Target: C-GCAxxG-C-C family protein from an unclassified Adlercreutzia
Target sequence: MGKDKKTKKGQKDMSCEAAPKNCVQFMLMRYRGEVGLKPKQAMRLGEPLGHGMAHGGTCGALIAALMLTGLAGRADATEPMVHAFQRELGFLTCSDLMRHHVSCNACIKKGCALVDEVLEG
Starting binder sequence: SVSDFVALYRTLRALNAAPGFIAFLIRQEVEEYRRNPSSPEDRRKLYLVLKDFAETFPEADDPNSIYVREAAKRF

A model of the two together, with the target as the first chain:
Amino acid sequence: MGKDKKTKKGQKDMSCEAAPKNCVQFMLMRYRGEVGLKPKQAMRLGEPLGHGMAHGGTCGALIAALMLTGLAGRADATEPMVHAFQRELGFLTCSDLMRHHVSCNACIKKGCALVDEVLEG
Amino acid sequence: SVSDFVALYRTLRALNAAPGFIAFLIRQEVEEYRRNPSSPEDRRKLYLVLKDFAETFPEADDPNSIYVREAAKRF
């Protein structure tokens, strides 16, 4: 508790301050190096977007995947990514996914697989 | 699948994700397993995740962390 505060103020060690708290933050942090995103940027961008943008809207895993796609300069992959997500999981919003028992874990897995595909291809 | 979740759990730990978020995701897996028990192998894999979380985060006090530590005792 006490000692980790001092290290954080020497702040280019971002490990303690970069603790993902939602799926958007997690995915942005996981892929940040590949798209040139700094840890603080990933955490700040992802913070308000969890839980379907705080109201059960678009799944955070899909949001993060689309953000990473844009950062990678692959906006051409946008529609295929959305269609692949919907085809496999059935829905695009947190409220619909939860109502049909599609877990956040499944959504993160698919979002990451789609990002992997974009970054490798 | 439970194996896919185990891999996700390892990544969550490697990135030092907040215990409340990790616990939220574990809870979804436990609740899914209880609704649809899959196999003894999957149960054992899930138990190991529960035990590792409970040992790593004994003092996390959000509702999901509490749920996961209690589940670790019974699982």
């Amino acid at each position: 508790m006490g000692k980790d505060k001092k290290t954080k103020k020497g702040q280019k060690d971002m490990s303690c301050e970069a603790a993902p708290k939602n799926c958007v933050q997690f995915m942005l942090m996981r892929y940040r190096g590949e798209v040139g995103l700094k840890p603080k940027q990933a955490m700040r961008l992802g913070e308000p977007l969890g839980h379907g943008m705080a109201h059960g809207g678009t799944c955070g895993a899909l949001i993060a995947a689309l953000m990473l796609t844009g950062l990678a300069g692959r906006a051409d992959a946008t529609e295929p990514m959305v269609h692949a997500f919907q085809r496999e999981l059935g829905f695009l919003t947190c409220s619909d996914l939860m109502r049909h028992h599609v877990s956040c874990n499944a959504c993160i897995k698919k979002g990451c697989a789609l990002v992997d595909e974009v970054l490798e291809g | 699948s439970v194996s896919d979740f185990v891999a996700l759990y390892r990544t969550l730990r490697a990135l030092n994700a907040a215990p409340g978020f990790i616990a939220f995701l574990i809870r979804q897996e436990v609740e899914e397993y209880r609704r649809n028990p899959s196999s003894p192998e999957d149960r054992r894999k899930l138990y190991l995740v529960l035990k590792d979380f409970a040992e790593t985060f004994p003092e996390a006090d959000d509702p999901n962390s509490i749920y996961v530590r209690e589940a670790a005792k019974r699982f």

Every structure described here was modelled, and every effect on binding is a computed judgment of how good the modelled interface looked; nothing was measured.

### Candidate 1: D4Q

The first substitution changed Asp4, on the binder's first helix. Asp4 packed against the target's Lys109 and formed a salt bridge with it. D4Q was predicted to be deleterious, and the starting design remained the incumbent. The model gave no dependable placement for Gln4, so its new contacts are unknown. A likely reason is charge: glutamine is polar but neutral, and cannot form a salt bridge with a lysine.

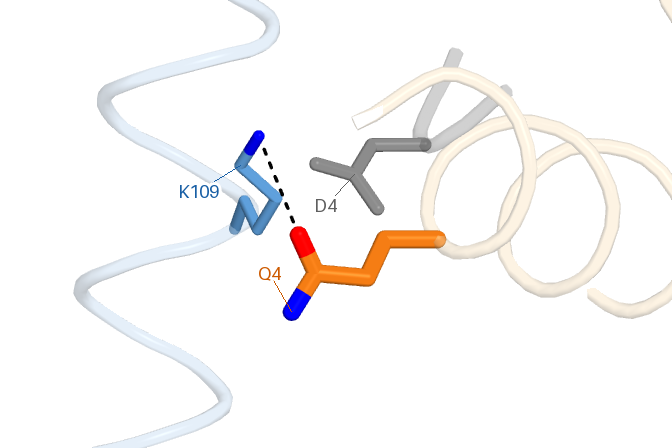
D4Q beside the target's Lys109, with the old side chain in gray, the new one in orange and the target in blue. In every panel, a dashed line is a polar contact in that particular model; only those that persist from model to model count as bonds in the text.

### Candidate 2: L25Y

Leu25 sat on the binder's second helix, where its side chain packed against the target's Asn105 and Ile108 and its backbone hydrogen-bonded to Asn105. The substitution put tyrosine there. The calculation strongly disfavored it, and the incumbent stayed. Tyr25 could not be positioned with any certainty. Tyrosine is larger than leucine and carries a polar hydroxyl, so it probably fitted poorly in a space that had held a compact, greasy side chain.

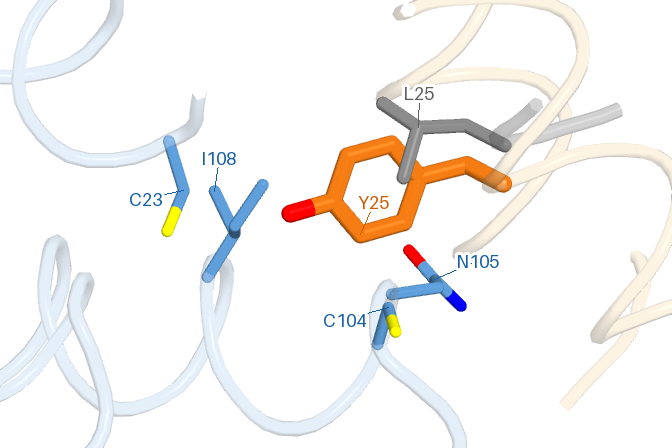
L25Y, drawn with the target's Cys23, Cys104, Asn105 and Ile108.

### Candidate 3: F5N + L15D + A17F + Q28F

Four substitutions came together. Phe5 had packed on the target's Asn105, Leu15 on Phe26 and Arg30, and Ala17, in the loop between the helices, on Pro20. Gln28 had packed on Cys104 and hydrogen-bonded to its backbone through its side chain. The set was expected to make a weaker binder, so the incumbent was kept. None of the four new residues had a reliable modelled position, and the result cannot be divided among them. One plausible contributor is the loss of greasy surface at positions 5 and 15, where polar or charged groups replaced it.

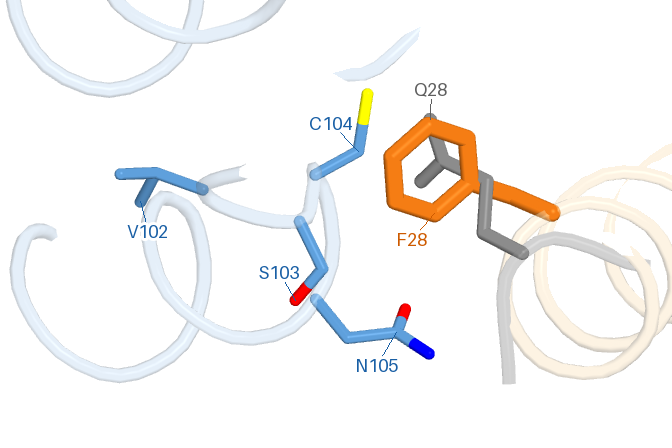
Q28F, one of the four substitutions, near the target's Val102, Ser103, Cys104 and Asn105.

### Candidate 4: N16F + F24R + L25T + Q28M

This candidate changed the loop residue Asn16, which only grazed the target's Ala19 and Pro20, and three residues of the second helix. Phe24 packed on Cys104, Leu25 held Asn105 and Ile108, and Gln28 held Cys104. Together the substitutions were predicted to bind much worse, and the incumbent did not change. Again the model offered no trustworthy contacts for the new side chains. Threonine's smaller, more polar side chain may have cost packing at position 25, but the individual effects remain unseparated.

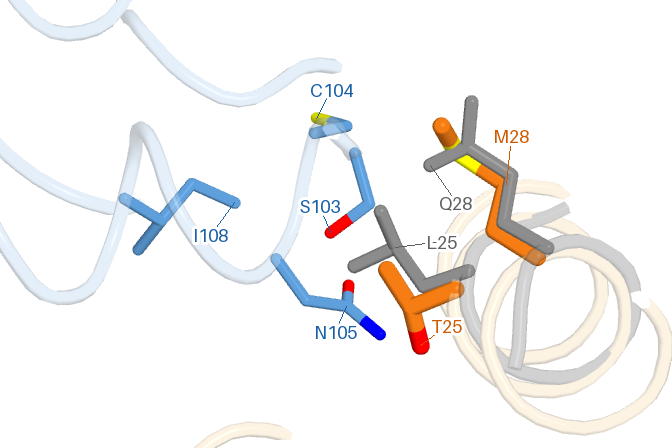
L25T and Q28M, with the target's Ser103, Cys104, Asn105 and Ile108.

### Candidate 5: T11E

Thr11, on the first helix, packed against the target's Phe26. Here it alone was replaced, by glutamate. T11E was predicted to be strongly beneficial and became the new incumbent. In the model, Glu11 kept its contact with Phe26, also packed on Arg30 and formed a salt bridge with it. The likely gain is charge pairing: a negative side chain now faced a positive one that threonine could not engage in this way.

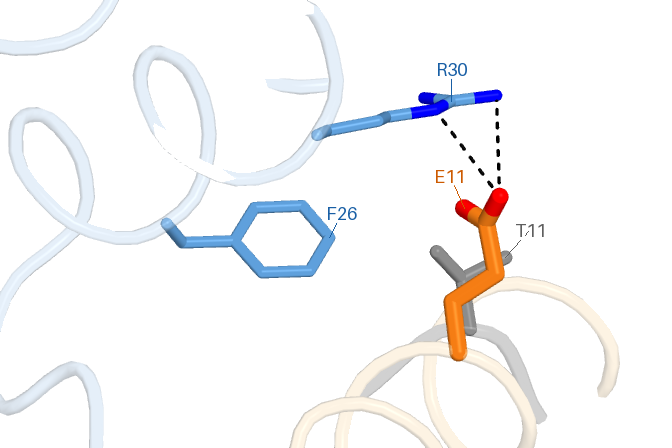
T11E, with the target's Phe26 and Arg30.

### Candidate 6: N16V

Asn16 came up again, this time alone, with valine in its place. In the incumbent it made only marginal contact with the target's Ser15, Cys16, Ala19 and Pro20. The calculation disfavored N16V, and the incumbent held. Val16 still only brushed the target, now at Ala18, Ala19 and Pro20. Exchanging a polar loop residue for a greasy one without gaining firm packing may explain the loss, though such slight contacts are thin evidence.

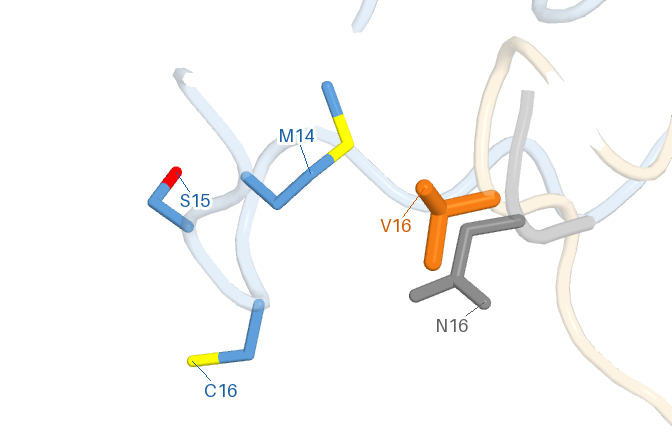
N16V, drawn with the target's Met14, Ser15 and Cys16.

### Candidate 7: L8A + E11T + F24K + I26T

Leu8 packed on the target's Phe26, Asn105 and Ile108; Glu11 paired with Arg30; Phe24 packed on Cys104; and Ile26 had no lasting target contact. All four were replaced at once. The candidate was expected to be a far weaker binder, leaving the incumbent in place. No new contact could be read with confidence. The set removed the negative charge opposite Arg30 and trimmed a large greasy side chain to alanine, and both changes plausibly hurt, but their shares are unknown.

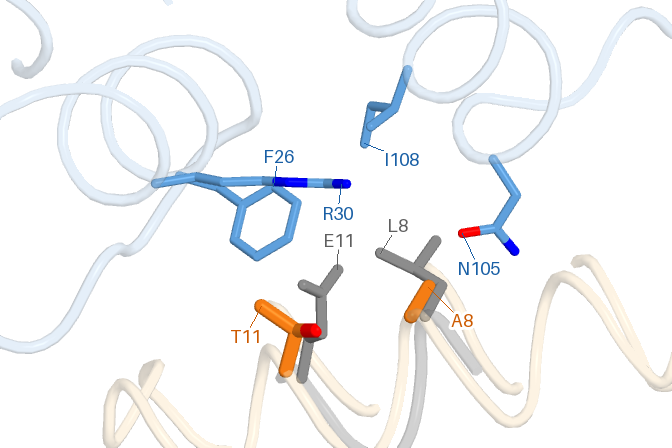
L8A and E11T, with the target's Phe26, Arg30, Asn105 and Ile108.

### Candidate 8: D4W

Position 4 was revisited, with tryptophan replacing the Asp4 that paired with the target's Lys109. D4W was predicted to be beneficial, and it became the incumbent. Trp4 packed on Asn105, Ile108 and Lys109. In exchange, Leu8 lost its contacts with Asn105 and Ile108, and Leu15 its contact with Arg30. The broad aromatic surface probably made up for the missing salt bridge, something the smaller, neutral glutamine had not been predicted to do.

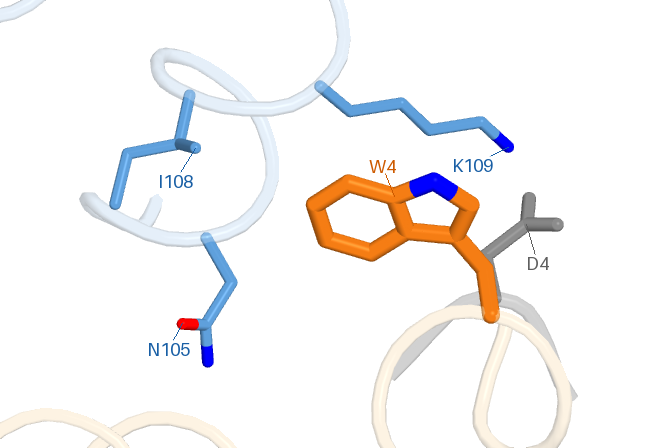
D4W, with the target's Asn105, Ile108 and Lys109.

### Candidate 9: L8Y + E11K + F24M + L25V

Four substitutions were again combined. In the incumbent, Leu8 packed on the target's Phe26, Glu11 paired with Arg30, Phe24 packed on Cys104, and Leu25 contacted Asn105 and Ile108. The set was predicted to bind worse, and the incumbent stayed. Tyr8 reached Phe26 and Ile108, but Lys11 placed a positive charge close to Arg30, Met24 found no steady contact, and Val25 kept only its backbone hydrogen bond to Asn105. Repulsion between like charges is one likely cost, although no single change was isolated.

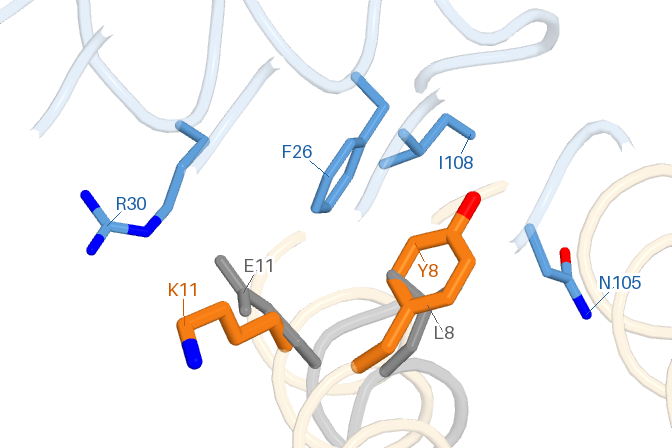
L8Y and E11K, with the target's Phe26, Arg30, Asn105 and Ile108.

### Candidate 10: F5L

Phe5 packed on the target's Asn105, next to Trp4 in the incumbent. Leucine was tried in its place. F5L was predicted to be strongly deleterious, and the incumbent was retained. Leu5 barely met Asn105, while Trp4 gained a hydrogen bond to that residue's backbone. Leucine is smaller than phenylalanine and has no aromatic ring, so the thinner packing may be the cause, at least with tryptophan at position 4.

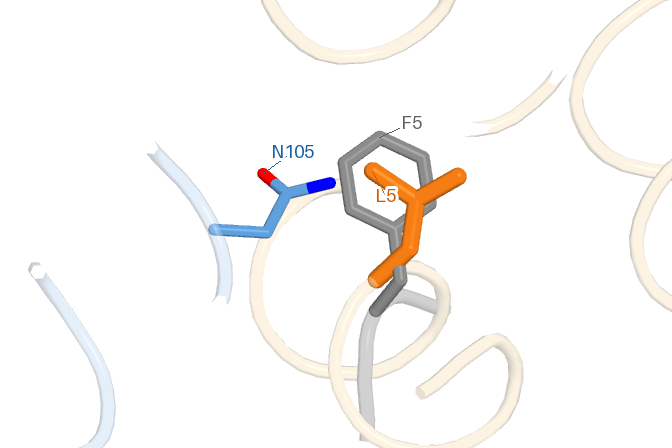
F5L in the Trp4 background, with the target's Asn105.

### Candidate 11: F24H

Phe24, on the second helix, packed on the target's Cys104. The substitution brought in histidine. F24H was predicted to be about neutral, and the incumbent was left unchanged. His24 kept the contact with Cys104, while Glu11 lost its packing on Arg30. Histidine is also a flat aromatic residue, which may be why it could stand in for phenylalanine here.

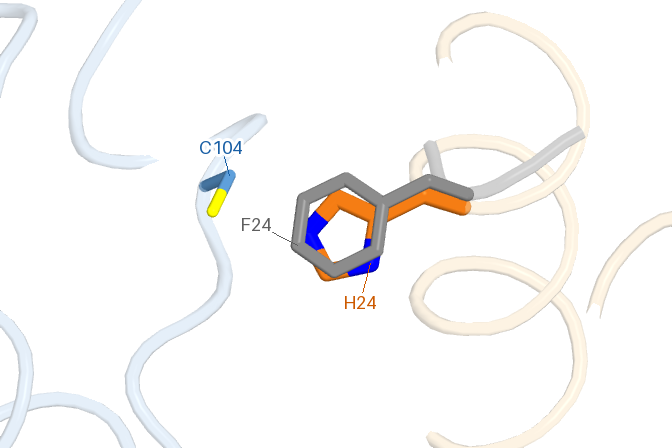
F24H, with the target's Cys104.

### Candidate 12: W4D + L15Y + F24H + E32N

This candidate restored aspartate at position 4, where Trp4 packed on the target's Asn105, Ile108 and Lys109. It also replaced Leu15, which packed on Pro20 and Phe26; Phe24, which packed on Cys104; and Glu32, which just touched His101. The combination was favored by the calculation and became the incumbent. Asp4 regained its salt bridge with Lys109, Tyr15 packed on Pro20, Phe26 and Met29, and Asn32 hydrogen-bonded to the backbone of His101. His24 only skimmed Cys104. Leu8 recovered Asn105 and Ile108, whereas Leu25 lost both and packed on Cys104. The new polar and aromatic contacts may have helped, but the gain belongs to the set.

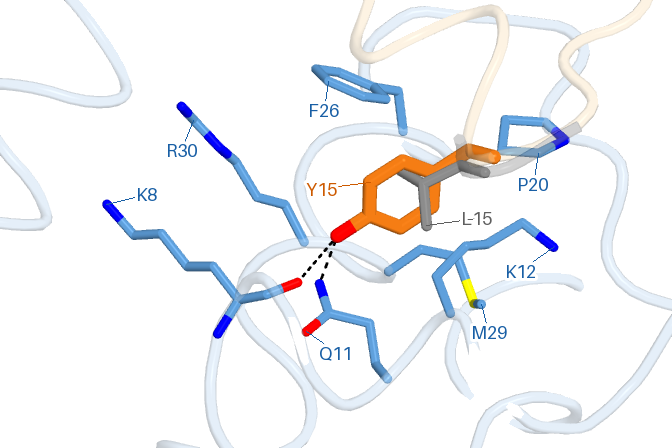
L15Y, with the target's Lys8, Gln11, Lys12, Pro20, Phe26, Met29 and Arg30.

### Candidate 13: E29L

Glu29, on the second helix, hydrogen-bonded to the target's Ser103. Leucine took its place. E29L was expected to be a weaker binder, so the incumbent carried on. Leu29 did little more than touch Ser103. The simplest reading is polarity: leucine's side chain cannot hydrogen-bond, so the serine lost its partner.

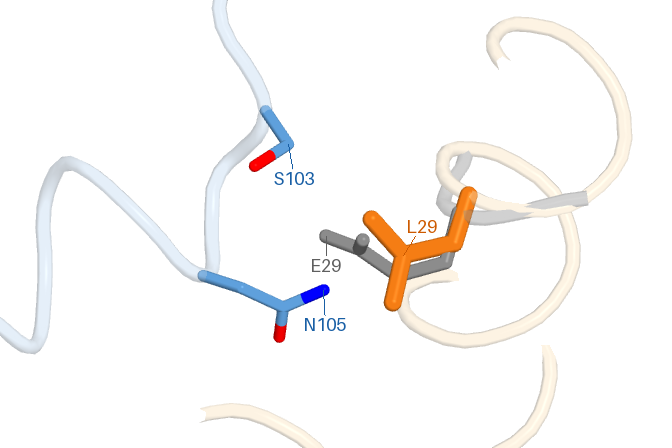
E29L, with the target's Ser103 and Asn105.

### Candidate 14: F5L

The same substitution as in candidate 10 was tested in the new incumbent, which had Asp4 rather than Trp4, along with the other changes from candidate 12. Phe5 again packed on the target's Asn105. This time F5L was predicted to bind better, and it became the incumbent. Leu5 kept its packing on Asn105, Asp4 also packed there, and Leu25 regained both its packing and its backbone hydrogen bond to that residue. Tyr15 gave up Pro20. The smaller leucine may have let its neighbors share Asn105, but which background change reversed the outcome was not isolated.

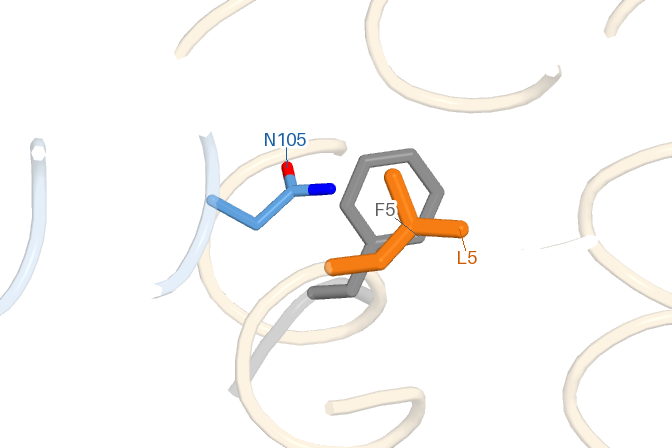
F5L in the Asp4 background, with the target's Asn105.

### Candidate 15: E29R

Glu29 now hydrogen-bonded to both Ser103 and Asn105 of the target. Arginine was substituted for it. The calculation strongly disfavored E29R, and the incumbent remained. Arg29 kept both hydrogen bonds, so its own contacts do not explain the result. Elsewhere, Asp4 lost its packing on Asn105, and Leu25 lost its packing and backbone hydrogen bond there. Those losses may account for part of the predicted penalty.

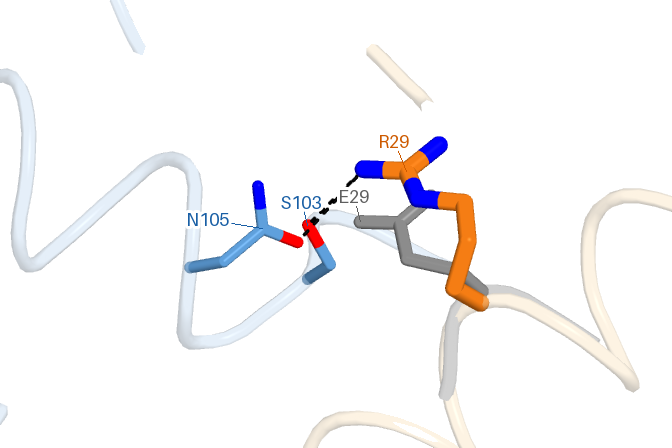
E29R, with the target's Ser103 and Asn105.

### Candidate 16: N32L

Asn32, near the target-facing end of the contacts on the second helix, hydrogen-bonded through its side chain to the backbone of the target's His101. It was replaced by leucine. N32L was predicted to be deleterious, and the incumbent was kept. Leu32 packed on His101 but could not replace the hydrogen bond, which probably mattered more than the added greasy contact.

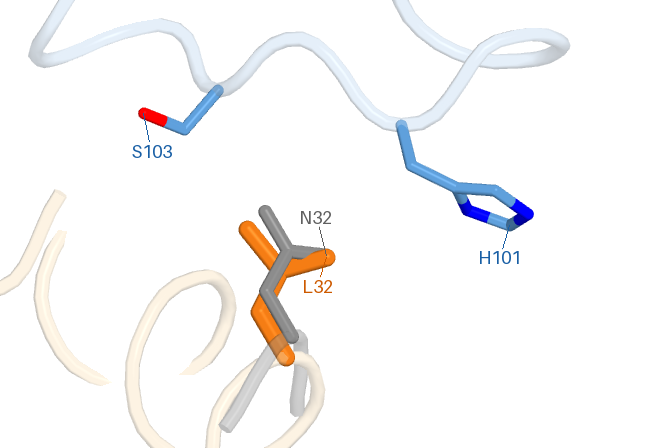
N32L, with the target's His101 and Ser103.

### Candidate 17: S1F

Ser1, in the loop at the start of the binder, made only faint contact with the target's Ser103 and Ala106. Phenylalanine replaced it. S1F was predicted to bind much worse, and the incumbent stood. Phe1 settled on no part of the target. Tyr15 regained Pro20, but Asp4 and Leu5 lost their packing on Asn105, and Leu25 its backbone hydrogen bond. The contacts show what was lost, not why a change at this edge would cause it.

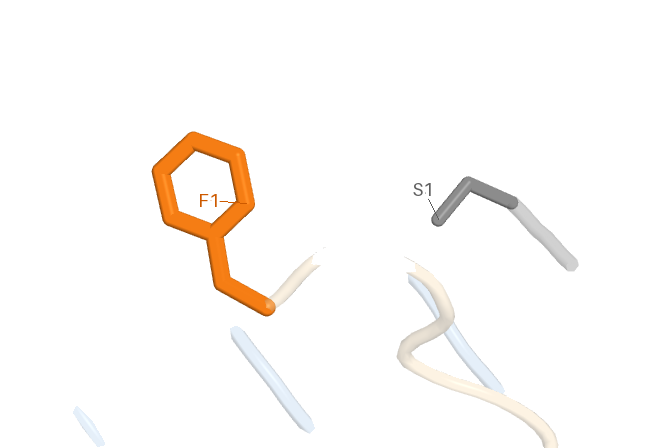
S1F, with the old binder laid onto the new pose; no target residue lies close enough to be drawn.

### The final design

The overall best was candidate 14, which carried F5L + T11E + L15Y + F24H + E32N relative to the start. It was predicted to be a far stronger binder than the starting design.

Final binder sequence: SVSDLVALYRELRAYNAAPGFIAHLIRQEVENYRRNPSSPEDRRKLYLVLKDFAETFPEADDPNSIYVREAAKRF

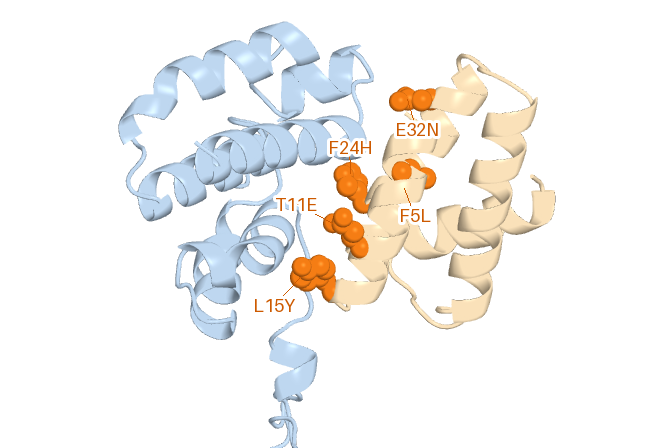
The whole final complex, with the target in pale blue, the binder in pale orange and the side chains that differ from the start as orange spheres.

### What this target wants from a binder

The predictions favor a negative charge at position 11, facing the target's Arg30: T11E was the clearest single gain, and both sets that removed this charge were predicted to do worse. Position 4 accepts either aspartate, which pairs with Lys109, or tryptophan, which packs broadly; neutral glutamine was disfavored. Position 5 depends on its surroundings, since leucine was disfavored beside Trp4 and favored in the later Asp4 background.

Greasy side chains suit the middle of the interface. Leu8, Leu12 and Phe21 all pack on Phe26, though positions 12 and 21 were never varied and position 8 only within sets. Leucine is the safest choice at position 25, where tyrosine alone was strongly disfavored. Tyrosine at position 15 looks promising but was tested only in a set. Position 24 tolerates histidine in place of phenylalanine.

Along the second helix, the predictions favor polar side chains: glutamate at 29, near Ser103 and Asn105, and asparagine at 32, reaching the backbone of His101. Gln28 bonds to the backbone of Cys104, but its replacements were never tested alone. What to avoid is leucine at 29 or 32, arginine at 29, a positive charge near Arg30, and added greasy bulk at the margins, as with valine at 16 or phenylalanine at 1.